A tyrosine, with its broad ring and polar tip, stands out among the helices that form this site on a heat-shock protein from Bacteroidota. Facing it is a helical minibinder of 68 residues. None of these designs has been made or assayed: structures and outcomes alike are computed.

The target: MEVASKHHATEDELQSEQKQVEAAQRDPAHFELLYNNYHERIFRYVYQRMDDKETAFDITQQVFLKALTNLKKYEFRGVPFGSWLFRIAYSEVNQAFRDKKAERTVNVESVQVYEIMEEAEENPTEEKHSQLIEALAELPEDDLQLIEMRYFEKRAFAEIGEILEITENNAKVKTYRIIEKLRKIIAPPQPSPVGREQKRLPNEINRKNMN

The starting binder: NEVYEILILLFYFQRRFVSEDDIDIVREFFEKYKDEFKDIFENPDDYGEEDLIELFRKLRKYIREKKK

Predicted starting complex, target first:
């Protein structure tokens, strides 16, 4: 199940979870149900970014340690508790990369690449596919995580905004700016030779990696 | 003492995500590092979030070494 579905929790589900959070704020022993409900989802989030199960498990425990030590400061403002946990996970993953405690991986499937290419309004070719993968690996970390949240994890912009502490509209605008950046990398300007067309090797592929 | 309680609770919570063999290894780890745990209990203001993270890293390393 996608994490994005948690932004659409019913009011009854939100109220039930908030009672669990409040009980855990009074006595951290009551956090166990929240831990069990979110552990796999947090683990999958971390593991997708570093592809090392042992490191991902350690970082996952660090996320829950930070959540428990800061739980009394948590305030319900009409958003699911999971949004707060993923905000912590986002921060811990970024810190792990900055401290070089984990090697960054980009775990992308071909269907995700095609979805990004479709958003960029580009015709898919094998050459552009390879160029996009390379461009994704070269994105600044904040941009890459936004693309991963949107296109790999299928999160709604509202949820992304809550994780990143920005507005839904700002998340949308930033995402489309990144898509435009990627489009320019995979479809560079192609000068036409005067008097004829270069059919054998179009200039639009001169920056592509040949698979 | 809140930091200590949280550490013990987190070790307990993770039991569902480790094997039964790992549970015995965790008990062995607590015994091996009992002086550090006692120090945390007696001097909680000397320890912060980063110290707890390091203890969890040591635990994970200890489990890996015992299971190899």
């Amino acid at each position: 199940m996608e994490v994005a579905s948690k932004h659409h929790a019913t009011e009854d589900e939100l109220q039930s979870e908030q009672k669990q959070v409040e009980a855990a704020q009074r006595d951290p022993a009551h956090f166990e149900l929240l831990y069990n409900n979110y552990h796999e989802r947090i683990f999958r989030y971390v593991y997708q970014r570093m592809d090392d199960k042992e490191t991902a498990f350690d970082i996952t425990q660090q996320v829950f340690l930070k959540a428990l030590t800061n739980l009394k400061k948590y305030e319900f403002r009409g958003v699911p508790f999971g949004s707060w946990l993923f905000r912590i996970a986002y921060s811990e993953v970024n810190q792990a990369f900055r401290d070089k405690k984990a090697e960054r991986t980009v775990n992308v499937e071909s269907v995700q690449v095609y979805e990004i290419m479709e958003e960029a309004e580009e015709n898919p070719t094998e050459e552009k596919h390879s160029q996009l993968i390379e461009a994704l690996a070269e994105l600044p970390e904040d941009d890459l995580q936004l693309i991963e949240m949107r296109y790999f994890e299928k999160r709604a912009f509202a949820e992304i905004g809550e994780i990143l502490e920005i507005t839904e509209n700002n998340a949308k605008v930033k995402t489309y700016r990144i898509i435009e950046k990627l489009r320019k990398i995979i479809a560079p300007p192609q000068p036409s030779p005067v008097g004829r067309e270069q059919k054998r090797l179009p200039n639009e592929i001169n920056r592509k990696n040949m698979n | 003492n809140e930091v200590y309680e949280i550490l013990i609770l987190l070790f307990y919570f993770q039991r569902r995500f480790v094997s039964e063999d790992d549970i015995d290894i965790v008990r062995e780890f607590f015994e091996k590092y009992k002086d550090e745990f006692k120090d945390i209990f007696e001097n909680p203001d000397d320890y912060g979030e980063e110290d707890l993270i390091e203890l969890f890293r040591k635990l994970r390393k200890y489990i890996r070494e015992k299971k190899k």

The binder meets the target mainly through its first and third helices. Each design is built from the best so far, the incumbent, and compared with it.

## Leucine to ring

What do L9F, R16Q and I53L do together? They give a poorer predicted binder. In the starting design, L9 rests on target P28 and A29, R16 grazes target N36, and I53 lies against target Q62 and L65. The variant has no reliable placement, so its new contacts are unknown.

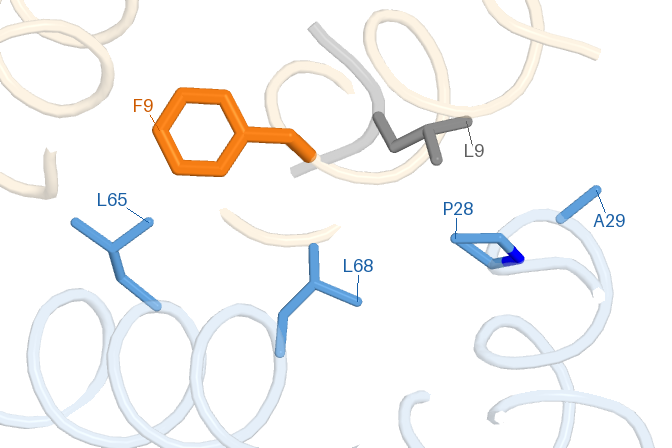
L9F near target P28 and A29, with the old side chain gray, the new one orange and target residues blue. In every panel, a dashed line is a polar contact in that particular model; only those that persist from model to model count as bonds in the text.

## Ring to leucine

How about E2N, F13L and R60L? This too is a poorer predicted binder, with an uncertain pose. The substitutions remove the charges that pair E2 with target K72 and R60 with target D58, plus the F13 ring that spans target A29, F31, E32 and Y35. Any of these losses could matter.

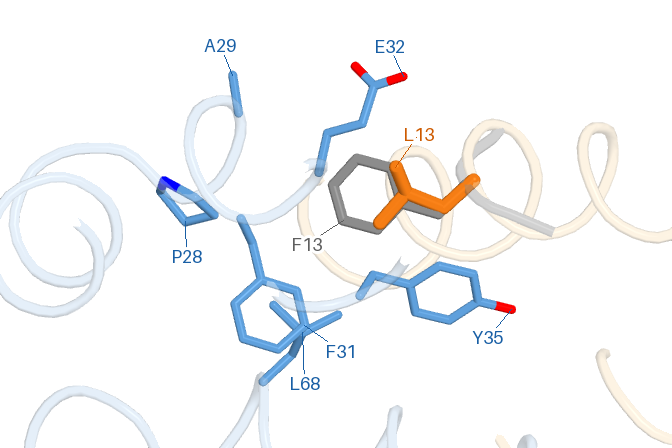
F13L beside target A29, F31, E32 and Y35.

## Along the first helix

Do L9E, L10F and F17Y help? Yes, the result is a better predicted binder and becomes the incumbent. E9 keeps the leucine's contacts with target P28 and A29. F10 holds on to target L65 and L68, trading Y35 for Q61 and F64. Y17 stays against target Y35 and H39, reaches F57 and hydrogen-bonds to N36.

Elsewhere, binder E49 gains a hydrogen bond to target N70, while binder F56 leaves target L65. A larger hydrophobic surface at position 10 and a hydroxyl at 17 are plausible benefits, though neither is tested alone.

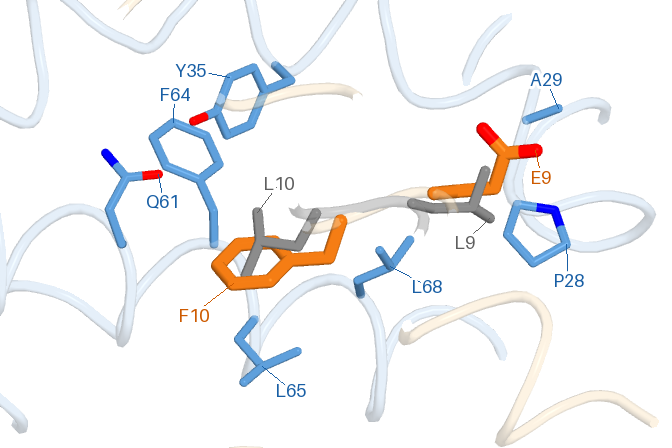
L10F and L9E among target P28, A29, Q61, F64, L65 and L68.

## Two leucines

Can the new incumbent take R16Q, F56L and R60L? The combination is a far poorer predicted binder. Beforehand, R16 only brushes target N36, but F56 covers target D58, Q61 and Q62, and R60 lies along target F57 while pairing with D58. Leucines offer less reach and no charge, which may be why no dependable pose emerges.

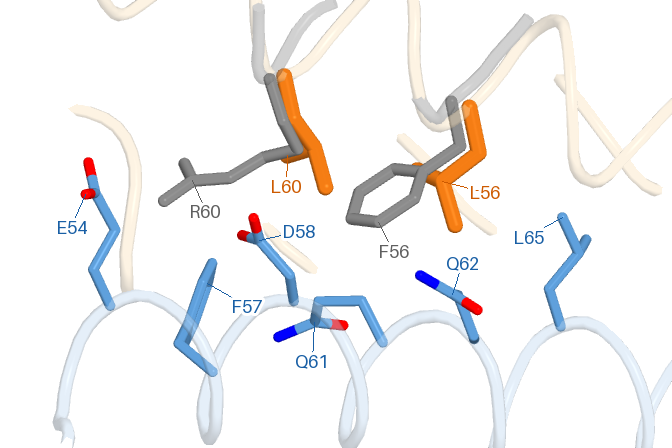
F56L and R60L opposite target F57, D58, Q61 and Q62.

## Moving a glutamate

What follows from E2V with I53E? A far poorer predicted binder, whose position is unresolved. Valine cannot keep E2's salt bridge to target K72. I53 sits against target Q62, L65 and K66, and although glutamate might pair with that lysine, a charge beside the leucine is probably costly.

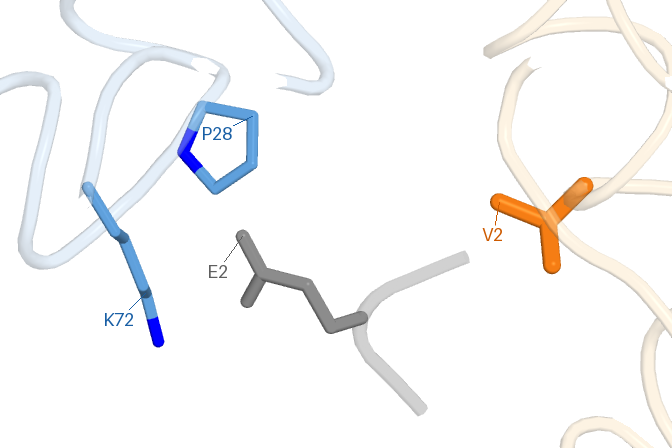
E2V near target P28 and K72, laid onto the earlier design's pose.

## Moving a ring

Would F13Q and R16Y work as a pair? They make a much poorer predicted binder, with no trustworthy pose. In the incumbent, F13 nestles among target A29, F31, E32, Y35 and L68, while R16 skims target N36. A ring at that outer position seems unlikely to compensate for a polar amide in the largely hydrophobic hollow.

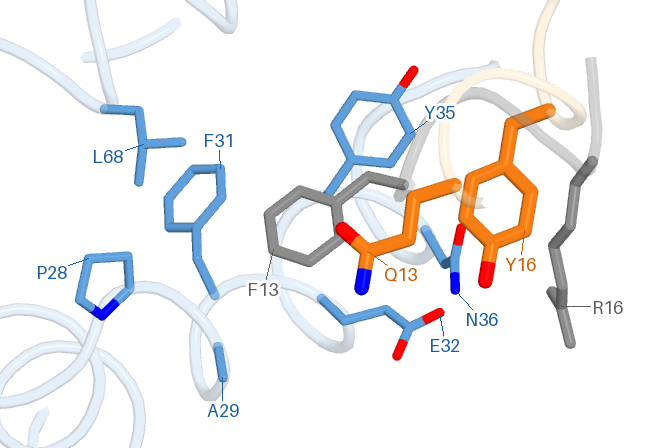
F13Q and R16Y by target F31, Y35 and N36, overlaid on the earlier design's pose.

## Three aromatic swaps

How do Y12F, F56H and R60Y fare? The design is a far poorer predicted binder and cannot be placed with confidence. Y12 hardly reaches target E32, so suspicion falls on the others. Histidine is smaller and more polar than the phenylalanine facing target Q61 and Q62, and tyrosine cannot replace R60's salt bridge to target D58.

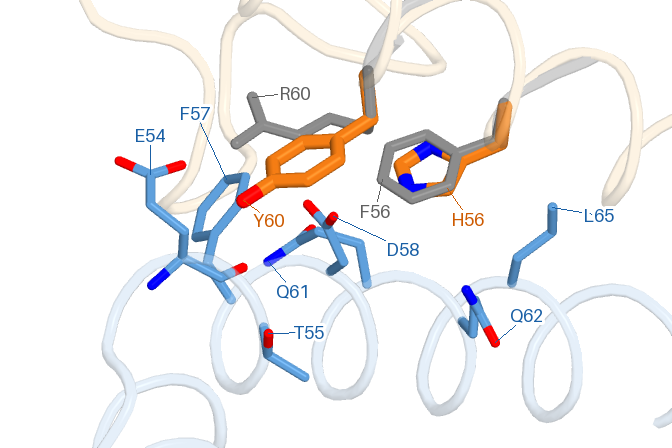
F56H and R60Y near target F57, D58, Q61 and Q62, set on the earlier design's pose.

## Amides and a leucine

What about E9Q, R16N and F56L? Again we get a much poorer predicted binder without a settled pose. Glutamine retains E9's shape beside target P28 and A29 but drops its charge, and asparagine shortens a marginal contact with target N36. Leucine removes the flat face that F56 lays over target D58, Q61 and Q62, perhaps the greater loss.

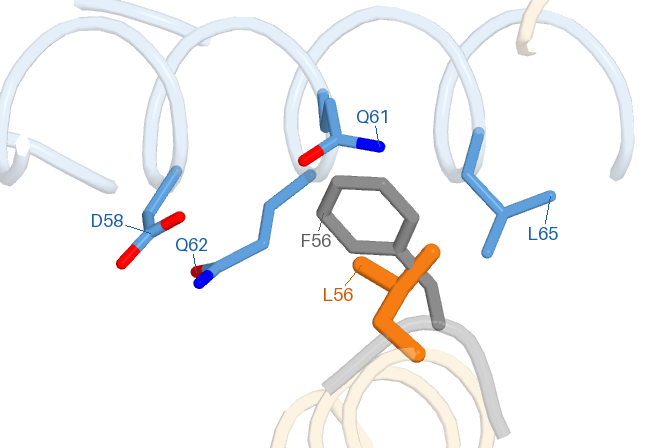
F56L facing target D58, Q61, Q62 and L65.

## Adding a hydroxyl

Are E5D, F13Y and R57H tolerated? Together they yield a far poorer predicted binder, its placement unclear. E5 has only a glancing contact with target P28, and binder R57 sits near the like charge of target K101, so replacing it looks harmless. The hollow around F13, lined by target F31 and Y35, may have no room or partner for a hydroxyl.

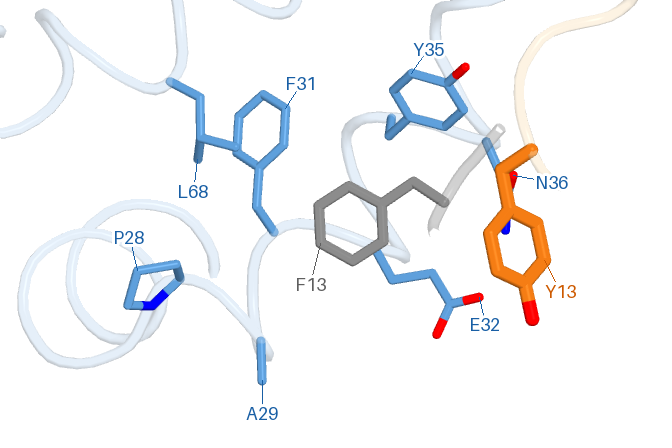
F13Y among target F31, E32, Y35 and L68, superposed on the earlier design's pose.

## Threonine and valine

What happens with I6T and R15V? The pair produces a much poorer predicted binder with no reliable pose. I6 touches target P28, L68 and T69, a mostly nonpolar patch that threonine would cover less well. Valine also gives up R15's salt bridge to target E32.

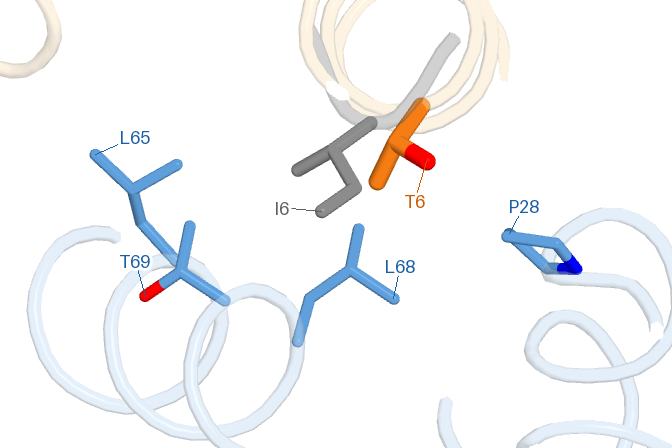
I6T beside target P28, L68 and T69.

## Smaller side chains

Can F13S and I53V do the job? No, this is a far poorer predicted binder, and its pose is undetermined. Serine would leave the space by target F31 and Y35 largely empty, while valine has one less carbon to offer target Q62, L65 and K66. Lost packing is the likely explanation.

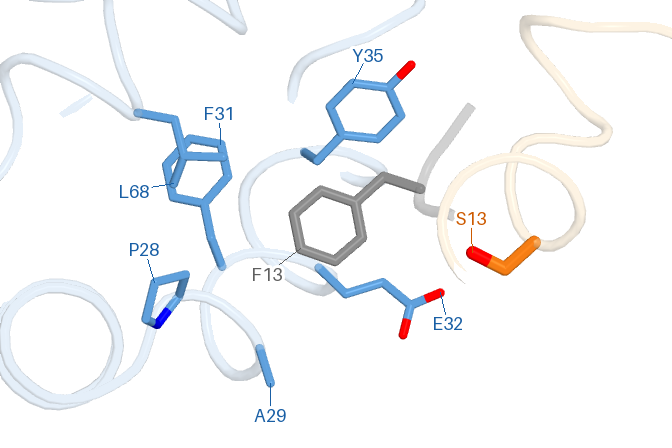
F13S near target F31, E32 and Y35, placed on the earlier design's pose.

## Redistributing tyrosines

Where do Y17Q, F56Y and R60Y lead? To a much poorer predicted binder that finds no convincing pose. Glutamine might still hydrogen-bond to target N36, but lacks the ring Y17 sets against target Y35, H39 and F57. Meanwhile, position 56 gains a hydroxyl near target Q61 and Q62, and position 60 loses its charge beside target D58.

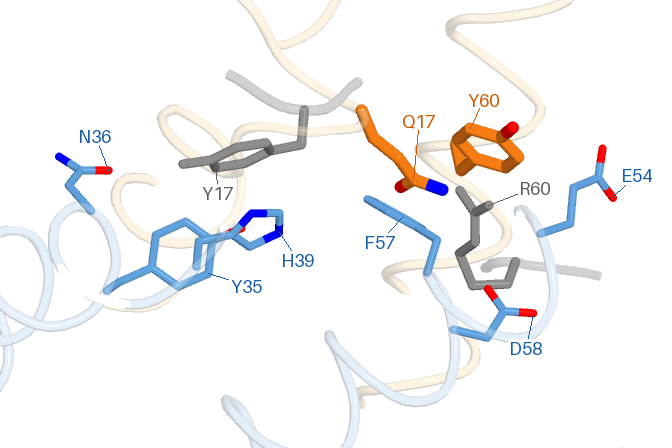
Y17Q and R60Y with target Y35, N36, H39, F57 and D58.

## Two methionines

What do N1M and Q14M bring? A far better predicted binder, which takes over as incumbent. Q14 only skirts target Y35, F57 and Q61, whereas M14 settles against F57 and Q61. Binder R57 also gains a hydrogen bond to target Q62, though binder F10 loses target F64.

Position 1 has no lasting target contact before or after. That points to M14, whose flexible, nonpolar chain suits an aromatic neighbor, although the two substitutions are not separated.

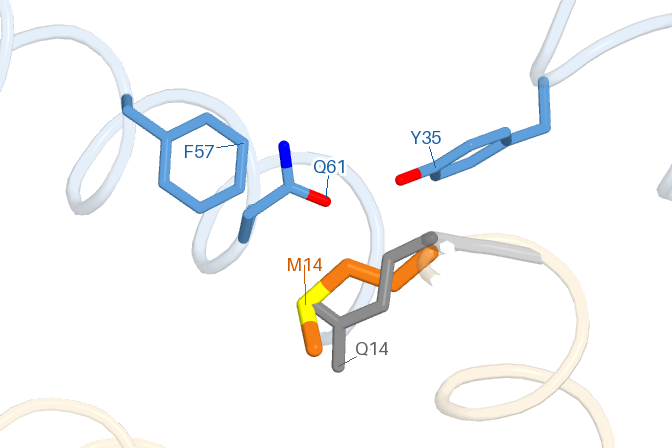
Q14M next to target Y35, F57 and Q61.

## Shifting the phenylalanine

Does pairing E9F with F13L pay off? It gives a far poorer predicted binder. F9 keeps target P28 and A29 and adds L68, while L13 retains target F31, E32 and Y35 but loses A29. Binder I6 and F10 both lose target L68, and binder E49 loses a hydrogen bond to target T69. The new ring may be displacing its neighbors.

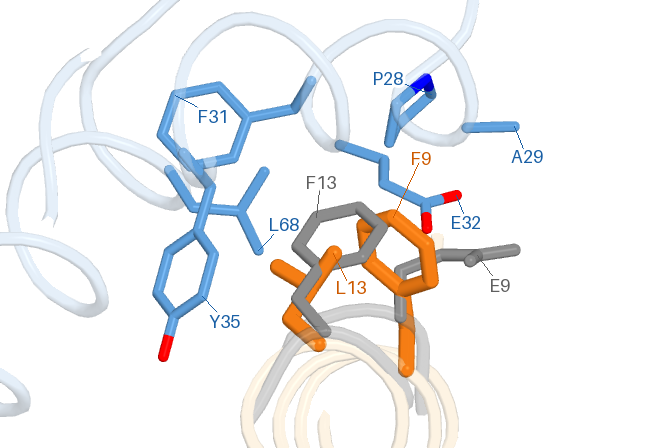
F13L and E9F around target P28, A29, Y35 and L68.

## A ring and an isomer

And E9F with I53L? This design is also a far poorer predicted binder, this time without a clear pose. The ring again replaces glutamate by target P28 and A29, and leucine moves the branch of the side chain facing target Q62, L65 and K66. Both changes stay compatible with nonpolar contact, so shape may be the problem.

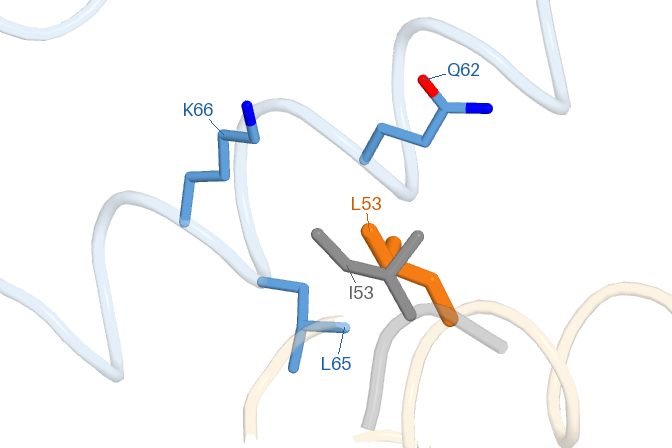
I53L against target Q62, L65 and K66.

## Rearranging charges

What comes of R16Q, E42K and R60L? They add up to a much poorer predicted binder. Q16 turns a simple contact with target N36 into a hydrogen bond, and position 42, on the second helix, makes no steady target contact either way. L60 still touches target D58, but the arginine's salt bridges to E54 and D58 and its contact with target F57 vanish.

Binder I53 also loses target L65, and binder E49 and R57 lose hydrogen bonds to target T69 and Q62. Extra packing by binder F10 and R64 apparently cannot make up for this weakening along the third helix.

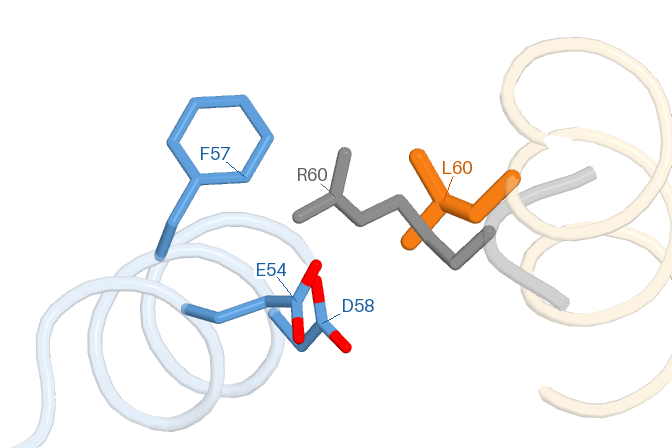
R60L opposite target E54, F57 and D58.

## What the target asks for

The best design overall carries N1M, L9E, L10F, Q14M and F17Y. It is a far better predicted binder than the start, with a confidently modelled interface.

Its sequence: MEVYEILIEFFYFMRRYVSEDDIDIVREFFEKYKDEFKDIFENPDDYGEEDLIELFRKLRKYIREKKK

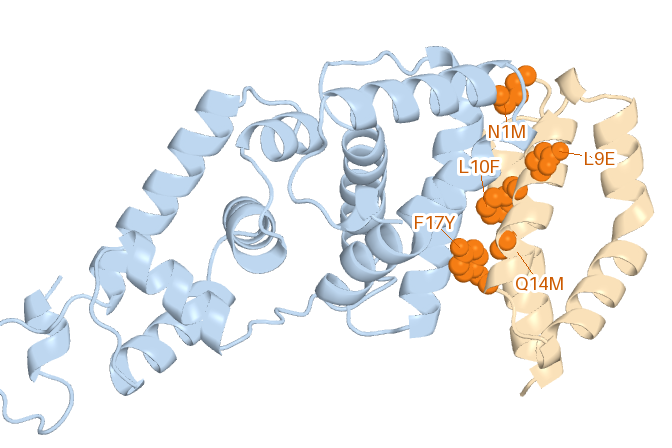
The final complex, with the target pale blue, the binder pale orange and side chains changed from the start as orange spheres.

On the binder's first helix, the predictions favor a hydrophobic face: I6 against target L68 and T69, F10 against target Q61, L65 and L68, F13 by target F31 and Y35, and M14 against target F57. Y17 adds a ring by target Y35 and H39 and a hydrogen bond to N36.

On the third helix, they favor L52 and I53 over target L65, with F56 across target D58, Q61 and Q62. Polar side chains flank that patch: E49 hydrogen-bonds to target T69 and N70, R60 pairs with target E54 and D58, and R64 also pairs with D58.

The predictions argue against phenylalanine at binder position 9 and against replacing F13, R16, I53, F56 or R60, since every design that does so fares worse. Those substitutions always come in company, so each warning is an inference, weakest for the lightly engaged R16. The favored binder keeps closely fitting nonpolar side chains in the middle and arginines facing the target's acidic edge.